Designing a nanobody against the ribonuclease P protein component

The target is the ribonuclease P protein component from an Anaerolineae bacterium.

Target sequence: MRRDWRLRRRADFQRLRLNGRTVRLPTLVLSLIGNGSEQNRYGVIVSKQIGGAVVRNRVRRRLREVLRMLHPYLKTGFDMALIARVGIVERPYAELQRTVIELTRRAGLLQESML

Starting nanobody sequence: EVQLQASGGGLVQAGGSLRLSCAASRSSLGFPVTGWYRQAPGKQRELVASILFGALTKYPDSVKGRFAISRDNAENTVYLQMNSLKPEDTAVYYCNTRKSRTTEFWGQGTQVTVSS

Computed backbone of the complex, before any changes:
């Protein structure tokens, strides 16, 4: 994932946590908020309860790759974070794609006219 | 460079079925969107089906319920199942794949002819 597409600052994550809108599925939650710019920024949150560092890094990498591939089909101007839940470990990649697509669709972020 | 091969066309009677295939010559069907289009003589090319990864599909009303797009990740191939074919479905069918709005690749067309 490109460096300029990443959420990095603690304050930005805190703004999402406090003021963001959420969309929830059993294994994955999407939080989003308008950011006043032309560029989406993405974060992935994986708690220690999900597993050890190797497991968490794998979950982050897989979810970032799905977001990278969807980026051209998402509306711009949002900060967003995917929040992984315990049931996401060991899910096939196709299920991760389907889940992120459904979350972004429910959130109104997916530009379906571009399909 | 990505090379796409559309196949499976032919002559079929009205009410019949055909299954079109679109295979990449490289492992490039990792692109998120793959679609089928058709063009009849004297008409503009039109979308027939699209699929985002292996999940979200889109169809125009003219084929909804009769056509189904699917993706086989293991074979790097996208299919179009066409049922209840009508003479109006006669066209050259093309597949494409898109990485982004500005990055897309087209296959050669395959002729589908539906006789009454």
């Amino acid at each position: 994932m490109r460096r300029d597409w990443r959420l990095r600052r603690r304050a930005d994550f805190q703004r999402l946590r406090l003021n963001g809108r959420t969309v929830r599925l059993p294994t994955l939650v999407l939080s989003l908020i308008g950011n006043g710019s032309e560029q989406n920024r993405y974060g992935v949150i994986v708690s220690k309860q999900i597993g050890g560092a190797v497991v968490r890094n794998r979950v982050r990498r897989r979810l970032r790759e799905v977001l990278r591939m969807l980026h051209p089909y998402l509306k711009t101007g949002f900060d967003m974070a995917l929040i992984a839940r315990v049931g996401i470990v060991e899910r096939p990649y196709a299920e991760l794609q389907r889940t992120v697509i459904e979350l972004t669709r429910r959130a109104g972020l997916l530009q379906e006219s571009m399909l | 460079e990505v090379q796409l091969q559309a196949s499976g066309g032919g002559l079929v009677q009205a009410g019949g079925s055909l299954r079109l295939s679109c295979a990449a010559s490289r492992s490039s069907l990792g692109f998120p969107v793959t679609g089928w289009y058709r063009q009849a003589p004297g008409k503009q090319r039109e979308l027939v089906a699209s699929i985002l990864f292996g999940a979200l599909t889109k169809y125009p009303d003219s084929v909804k319920g009769r056509f189904a797009i699917s993706r086989d990740n293991a074979e790097n191939t996208v299919y179009l199942q066409m049922n209840s074919l009508k003479p109006e479905d006669t066209a050259v069918y093309y597949c494409n794949t898109r990485k982004s709005r500005t990055t897309e690749f087209w296959g050669q067309g395959t002729q589908v002819t539906v006789s009454s």

All structures and binding effects here are computed rather than measured, and may be mistaken.

Round 1. Q: Gly54, in the binder's CDR2 loop, only grazes target Arg98. What does Gly54→Phe do? A: The mutation is predicted to be harmful, so the starting design remains the parent sequence. The new ring does rest against target Ala94 and Gln97, so the contacts alone do not explain the loss. The loop may need glycine's backbone freedom.

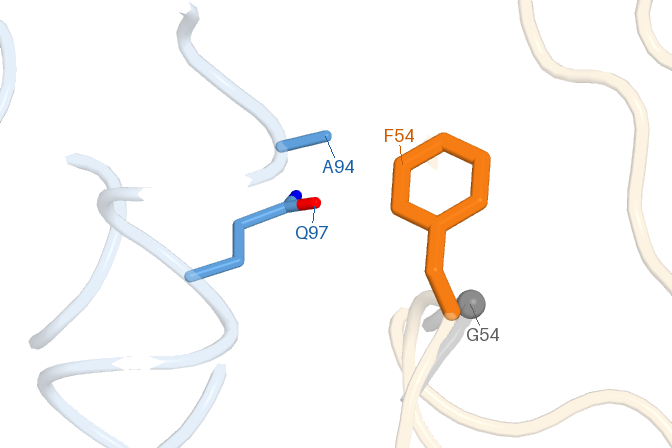
Gly54→Phe beside target Ala94 and Gln97, with the old side chain in gray, the new one in orange and target residues in blue. In every panel, a dashed line is a polar contact in that particular model; some don't hold up in repeat predictions, and the text doesn't count them.

Round 2. Q: Binder Leu56, also in CDR2, lies against target Ile101, Glu112 and Leu115. How does Leu56→Asn fare? A: The variant is predicted to bind worse and is dropped. It has no reliable modelled position on the target. Asparagine is close to leucine in size, but its polar amide is probably a poor partner for the hydrocarbon of target Ile101 and Leu115.

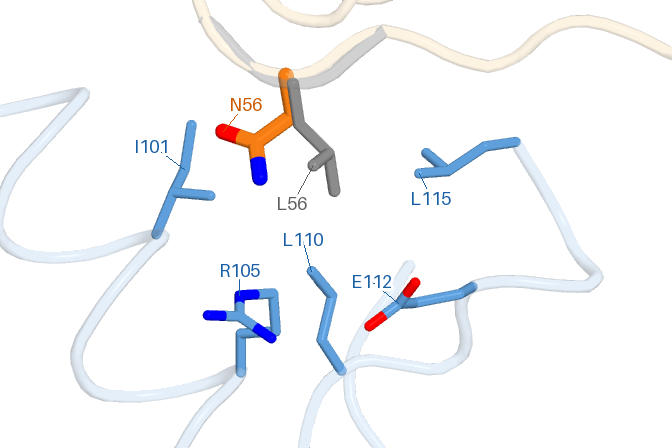
Leu56→Asn laid onto the parent's pose, with target Ile101, Arg105, Leu110, Glu112 and Leu115.

Round 3. Q: Lys58 in the binder's CDR2 leans on Leu115, the target's last residue. What follows from Lys58→Thr? A: This is predicted to be harmful, and lysine stays. The variant's placement is uncertain, but threonine may simply be too short to reach the target's C-terminal tail as lysine does.

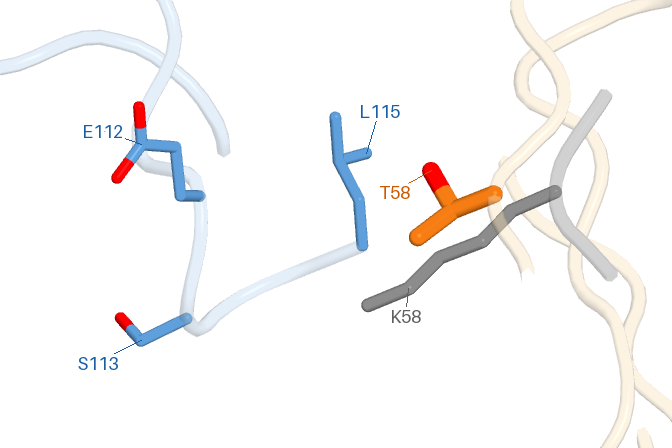
Lys58→Thr with target Glu112, Ser113 and Leu115.

Round 4. Q: In CDR2, binder Ser50 just brushes target Leu115, while binder Leu56 meets target Ile101, Glu112 and Leu115. What happens with Ser50→Tyr and Leu56→Val together? A: The variant is predicted to bind far worse, and neither mutation is kept. No dependable complex emerges. Tyrosine could crowd the target's tail and valine could leave a gap, though this round cannot separate their effects.

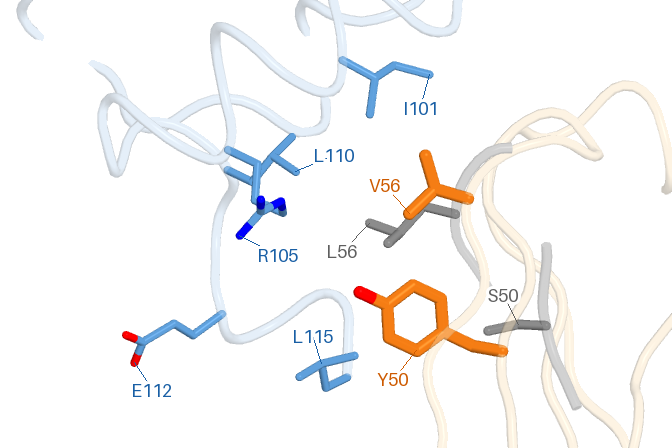
Leu56→Val and Ser50→Tyr with target Ile101, Arg105, Leu110, Glu112 and Leu115.

Round 5. Q: What about Leu56→Val alone, at the binder's contact with target Ile101, Glu112 and Leu115? A: It is predicted to be harmful and is discarded. The pose is again uncertain. Valine is hydrophobic but shorter than leucine, so reach or shape may matter. The larger loss in round 4 suggests that Ser50→Tyr adds harm there.

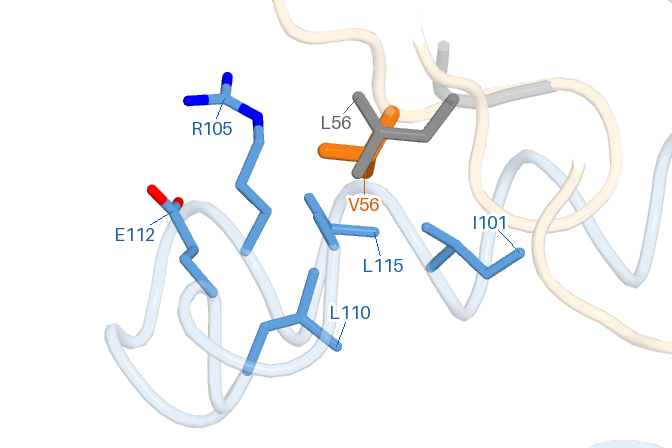
Leu56→Val with target Ile101, Arg105, Leu110, Glu112 and Leu115.

Round 6. Q: Leu56→Ile puts an isomer of leucine where the binder touches target Ile101, Glu112 and Leu115. How does it compare? A: This variant too is predicted to bind worse, so leucine remains. It cannot be placed with confidence. Isoleucine and valine both branch next to the backbone, which suggests that the site prefers leucine's more distant branch as well as its hydrophobicity.

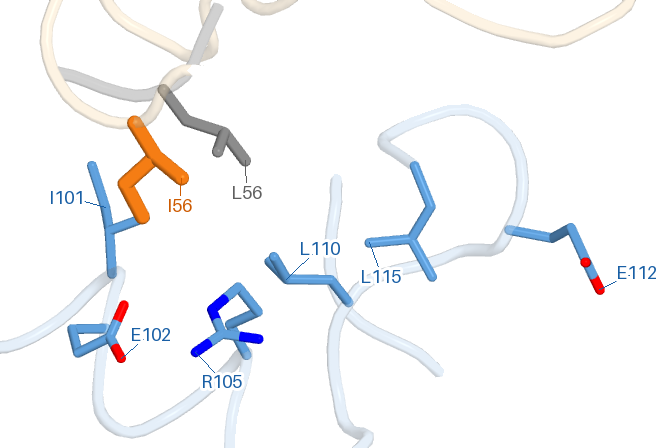
Leu56→Ile with target Ile101, Glu102, Arg105, Leu110, Glu112 and Leu115.

Round 7. Q: Leu29, in the binder's CDR1, has no consistent contact with the target. What is the effect of Leu29→Arg? A: The mutation is predicted to be helpful and enters the parent sequence. Arginine finds no regular partner either, so contacts do not account for the gain. A charged side chain may be more comfortable than leucine if this position faces water.

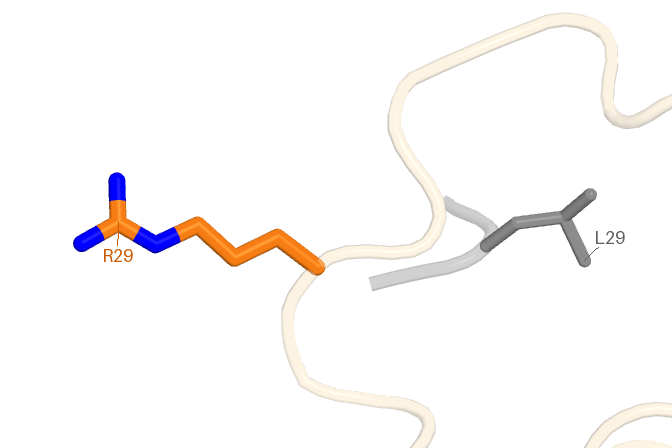
Leu29→Arg, with the old binder laid onto the new pose and no target residue near enough to draw.

Round 8. Q: In CDR3, binder Arg98 hydrogen-bonds to the backbone of target Met114, and binder Ser100 sits against target Pro72. Binder Ser50 skims target Leu115. What comes of combining Ser50→Asn, Arg98→Pro and Ser100→Arg? A: The set is predicted to be very harmful and is rejected. It gives no trustworthy pose. Proline cannot donate arginine's hydrogen bond and may distort the loop, but any of the three mutations could contribute.

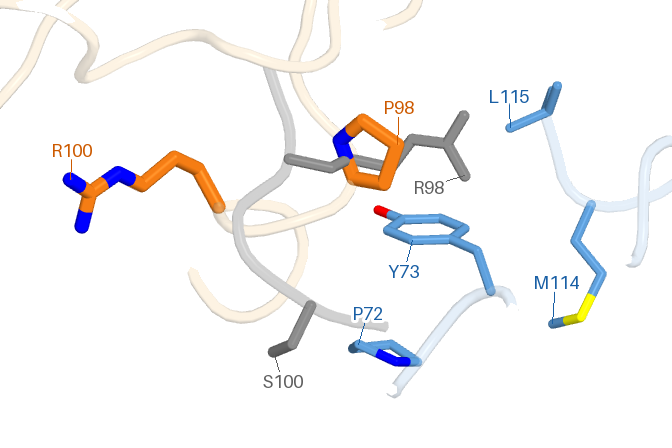
Arg98→Pro and Ser100→Arg laid onto the parent's pose, with target Pro72, Tyr73, Met114 and Leu115.

Round 9. Q: Arg101, further along the binder's CDR3, rests on target Met114. How does Arg101→Pro turn out? A: The variant is predicted to bind better and becomes the parent sequence. Proline keeps the contact with target Met114 and adds Pro72 and Tyr73. Its compact ring probably suits these ring-shaped neighbors, and it may also steady the binder's loop.

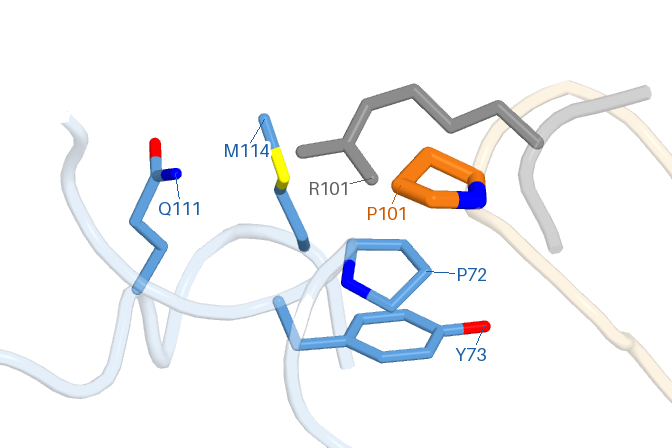
Arg101→Pro with target Pro72, Tyr73, Gln111 and Met114.

Round 10. Q: Binder Ala55 in CDR2 touches Arg98 on a target helix. What does Ala55→Val bring? A: On this parent sequence it is predicted to be harmful, and alanine stays. Valine touches target Ile101 as well as Arg98, so no lost contact explains the result. The extra bulk may fit awkwardly among its present neighbors.

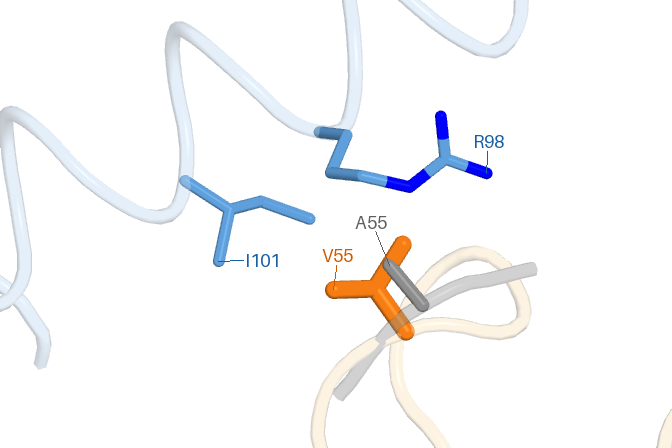
Ala55→Val with target Arg98 and Ile101.

Round 11. Q: Binder Phe53 in CDR2 spans the target's helical residues Met69, Leu70, Gln97 and Ile101. Binder Ala55 touches target Arg98, and Ser28 in CDR1 has no lasting target contact. What do Ser28→Ile, Phe53→Leu and Ala55→Val do together? A: The combination is predicted to be helpful, and all three are carried forward. Leu53 keeps phenylalanine's partners, Val55 meets target Arg98, and Ile28 still has no steady contact. Elsewhere, binder Lys58 gains a hydrogen bond to the backbone of target Glu112, while binder Leu56 loses touch with target Leu115. Since Ala55→Val alone is unfavorable, the other mutations apparently offset or accommodate it. Perhaps the smaller Leu53 lets the loop settle differently, but its effect is not isolated.

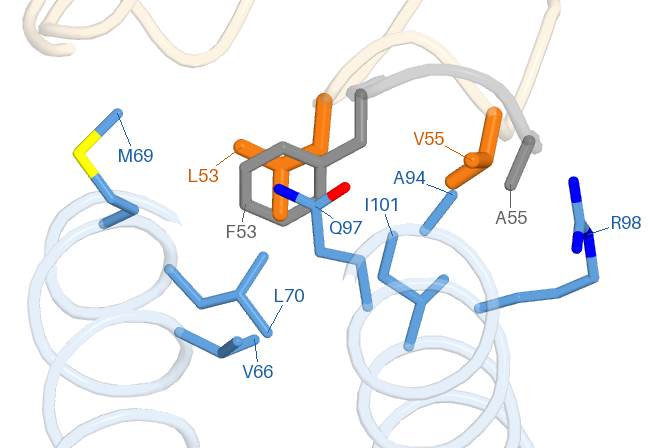
Phe53→Leu and Ala55→Val with target Val66, Met69, Leu70, Ala94, Gln97, Arg98 and Ile101.

Round 12. Q: Binder Ser100 lies against target Pro72, and its backbone hydrogen-bonds to target Tyr73. Where does Ser100→Thr lead? A: It is predicted to be harmless but brings no clear gain, so the parent sequence keeps serine. Threonine still touches Pro72, although the bond to Tyr73 is no longer seen. That bond may contribute little, or the added methyl group may compensate.

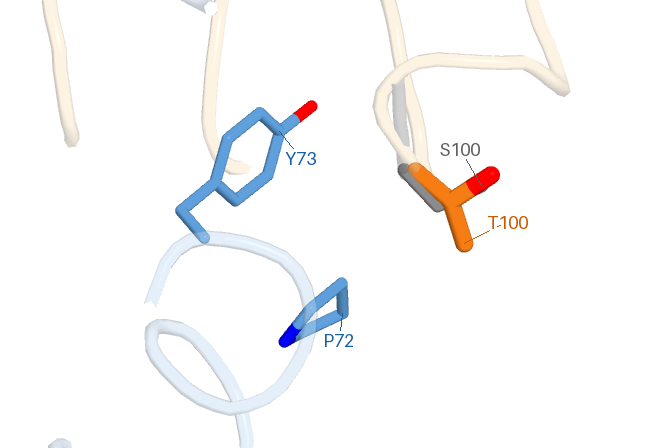
Ser100→Thr with target Pro72 and Tyr73.

Round 13. Q: Binder Leu52 in CDR2 sits among target Leu70, Ile101, Leu110 and Leu115, while Gly30 in CDR1 scarcely reaches target Met69. What results from Gly30→Phe with Leu52→Gln? A: The variant is predicted to bind much worse and is set aside. Its binding geometry is unresolved. A polar amide in a wholly hydrophobic cluster is a likely cost, though the bulky Phe30 may share the blame.

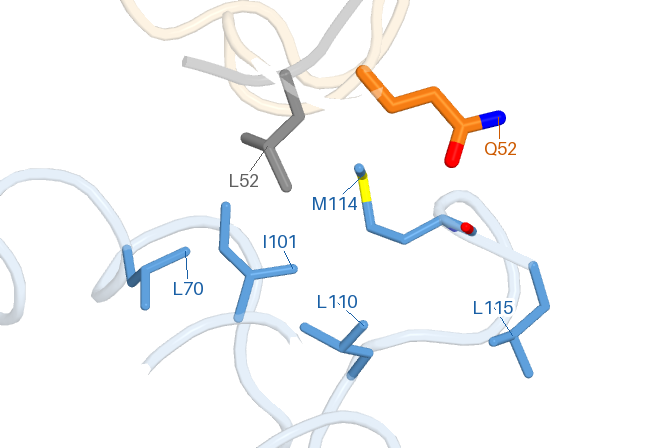
Leu52→Gln with target Leu70, Ile101, Leu110, Met114 and Leu115.

Round 14. Q: What if the only mutation is Leu52→Arg, at that same contact with target Leu70, Ile101, Leu110 and Leu115? A: This is predicted to be severely harmful, and leucine is retained. No convincing pose is found. Burying a charge among hydrocarbon side chains is costly, so this result supports the idea that binder position 52 needs a nonpolar residue.

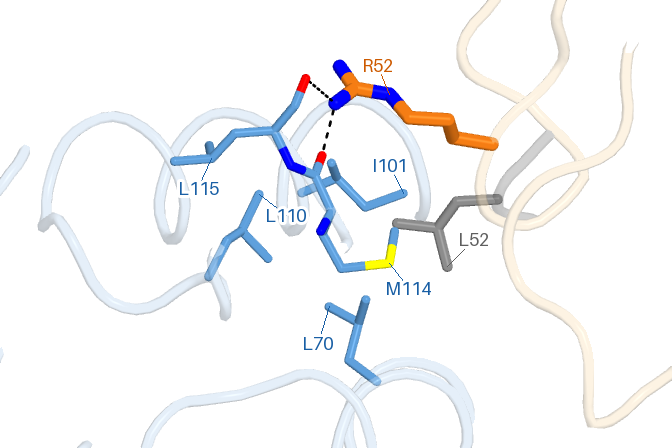
Leu52→Arg with target Leu70, Ile101, Leu110, Met114 and Leu115.

Round 15. Q: Binder Val55 touches target Arg98. Binder Lys58 bonds to the backbone of target Glu112 and leans on Leu115, and the binder's own Arg98 bonds to the backbone of target Met114. How do Val55→Ala, Lys58→Thr and Arg98→Gln fare? A: The variant is predicted to bind far worse, leaving the parent sequence unchanged. Ala55 still meets target Arg98, but Thr58 only grazes target Met114 and Leu115, and Gln98 bonds to target Tyr73 instead. Binder Leu52 also loses target Leu110 and Leu115, and binder Pro101 loses target Met114. The shorter side chains at 58 and 98 seem to release the target's tail, although no single mutation can be held responsible.

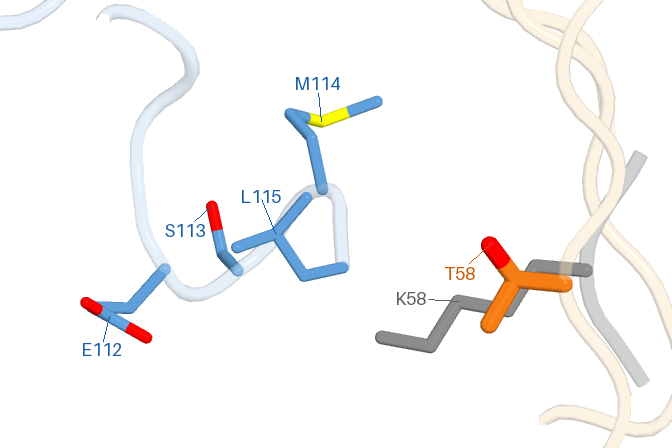
Lys58→Thr with target Glu112, Ser113, Met114 and Leu115.

Round 16. Q: Neither Thr34 in the binder's CDR1 nor Thr57 in its CDR2 touches the target consistently. What happens with Thr34→Ser and Thr57→Pro? A: The pair is predicted to be helpful, and both join the parent sequence. Neither new residue makes steady contact, but binder Val55 now reaches target Ala94 and Gln97, while binder Lys58 comes off target Leu115. The benefit is probably indirect, through a shift in how CDR2 sits, and could come from either mutation or both.

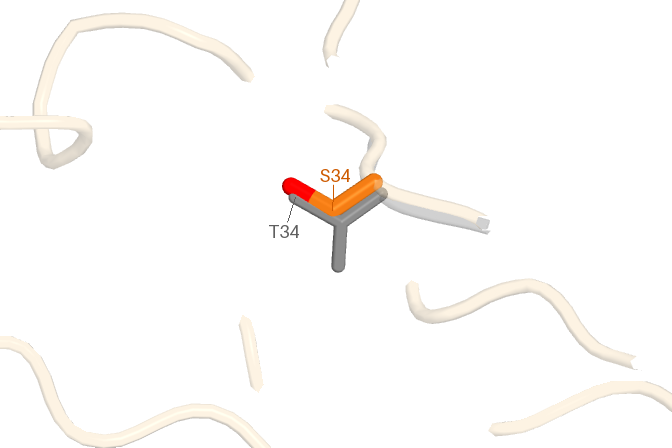
Thr34→Ser, with no target residue close enough to draw.

Round 17. Q: In CDR1, binder Pro32 rests on target Met69 and Tyr73, and binder Val33 on target Tyr73 and Leu115. What do Pro32→Phe and Val33→Gln do? A: Together they are predicted to be very harmful, and neither is adopted. The complex cannot be modelled reliably. Phenylalanine may be too large and glutamine too polar for this patch, but their separate effects are unknown.

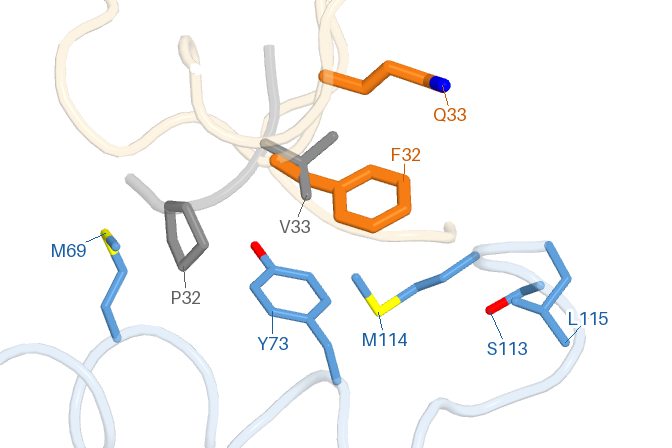
Pro32→Phe and Val33→Gln with target Met69, Tyr73, Ser113, Met114 and Leu115.

The best design is the one from round 16, carrying Ser28→Ile, Leu29→Arg, Thr34→Ser, Phe53→Leu, Ala55→Val, Thr57→Pro and Arg101→Pro. It is predicted to bind far better than the starting nanobody, and its interface is modelled with confidence.

Final sequence: EVQLQASGGGLVQAGGSLRLSCAASRSIRGFPVSGWYRQAPGKQRELVASILLGVLPKYPDSVKGRFAISRDNAENTVYLQMNSLKPEDTAVYYCNTRKSPTTEFWGQGTQVTVSS

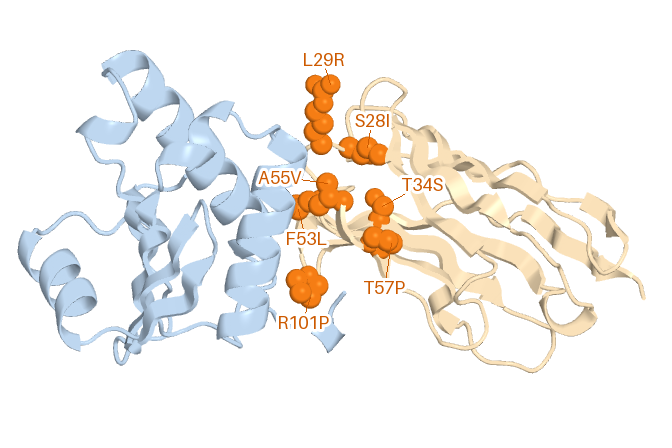
The whole final complex, with the target in pale blue, the binder in pale orange and side chains that differ from the start as orange spheres.

Against this target, the predictions favor a hydrophobic center in CDR2. Binder Leu52 sits among target Leu70, Ile101, Leu110 and Leu115, binder Leu53 covers target Met69, Leu70, Gln97 and Ile101, and binder Leu56 meets target Ile101. Binder Val55 extends the contact along target Ala94, Gln97 and Arg98, though it appears in an improved design only alongside other mutations.

Around that center, they favor compact side chains near the target's Pro72 and Tyr73 loop, supplied by binder Pro32, Val33, Pro101 and serine or threonine at 100. They also favor long hydrogen-bond donors, binder Lys58 and Arg98, which reach the backbone of the target's tail at Glu112 and Met114. Positions without steady contact can matter too, as binder Arg29 suggests.

The predictions argue against charge, and probably polarity, at binder position 52, against asparagine, valine or isoleucine at 56, and against shortening the side chains that hold the target's tail. They also disfavor an aromatic ring at binder position 54, and probably at 50, as well as the pairing of a bulky residue at 32 with a polar one at 33.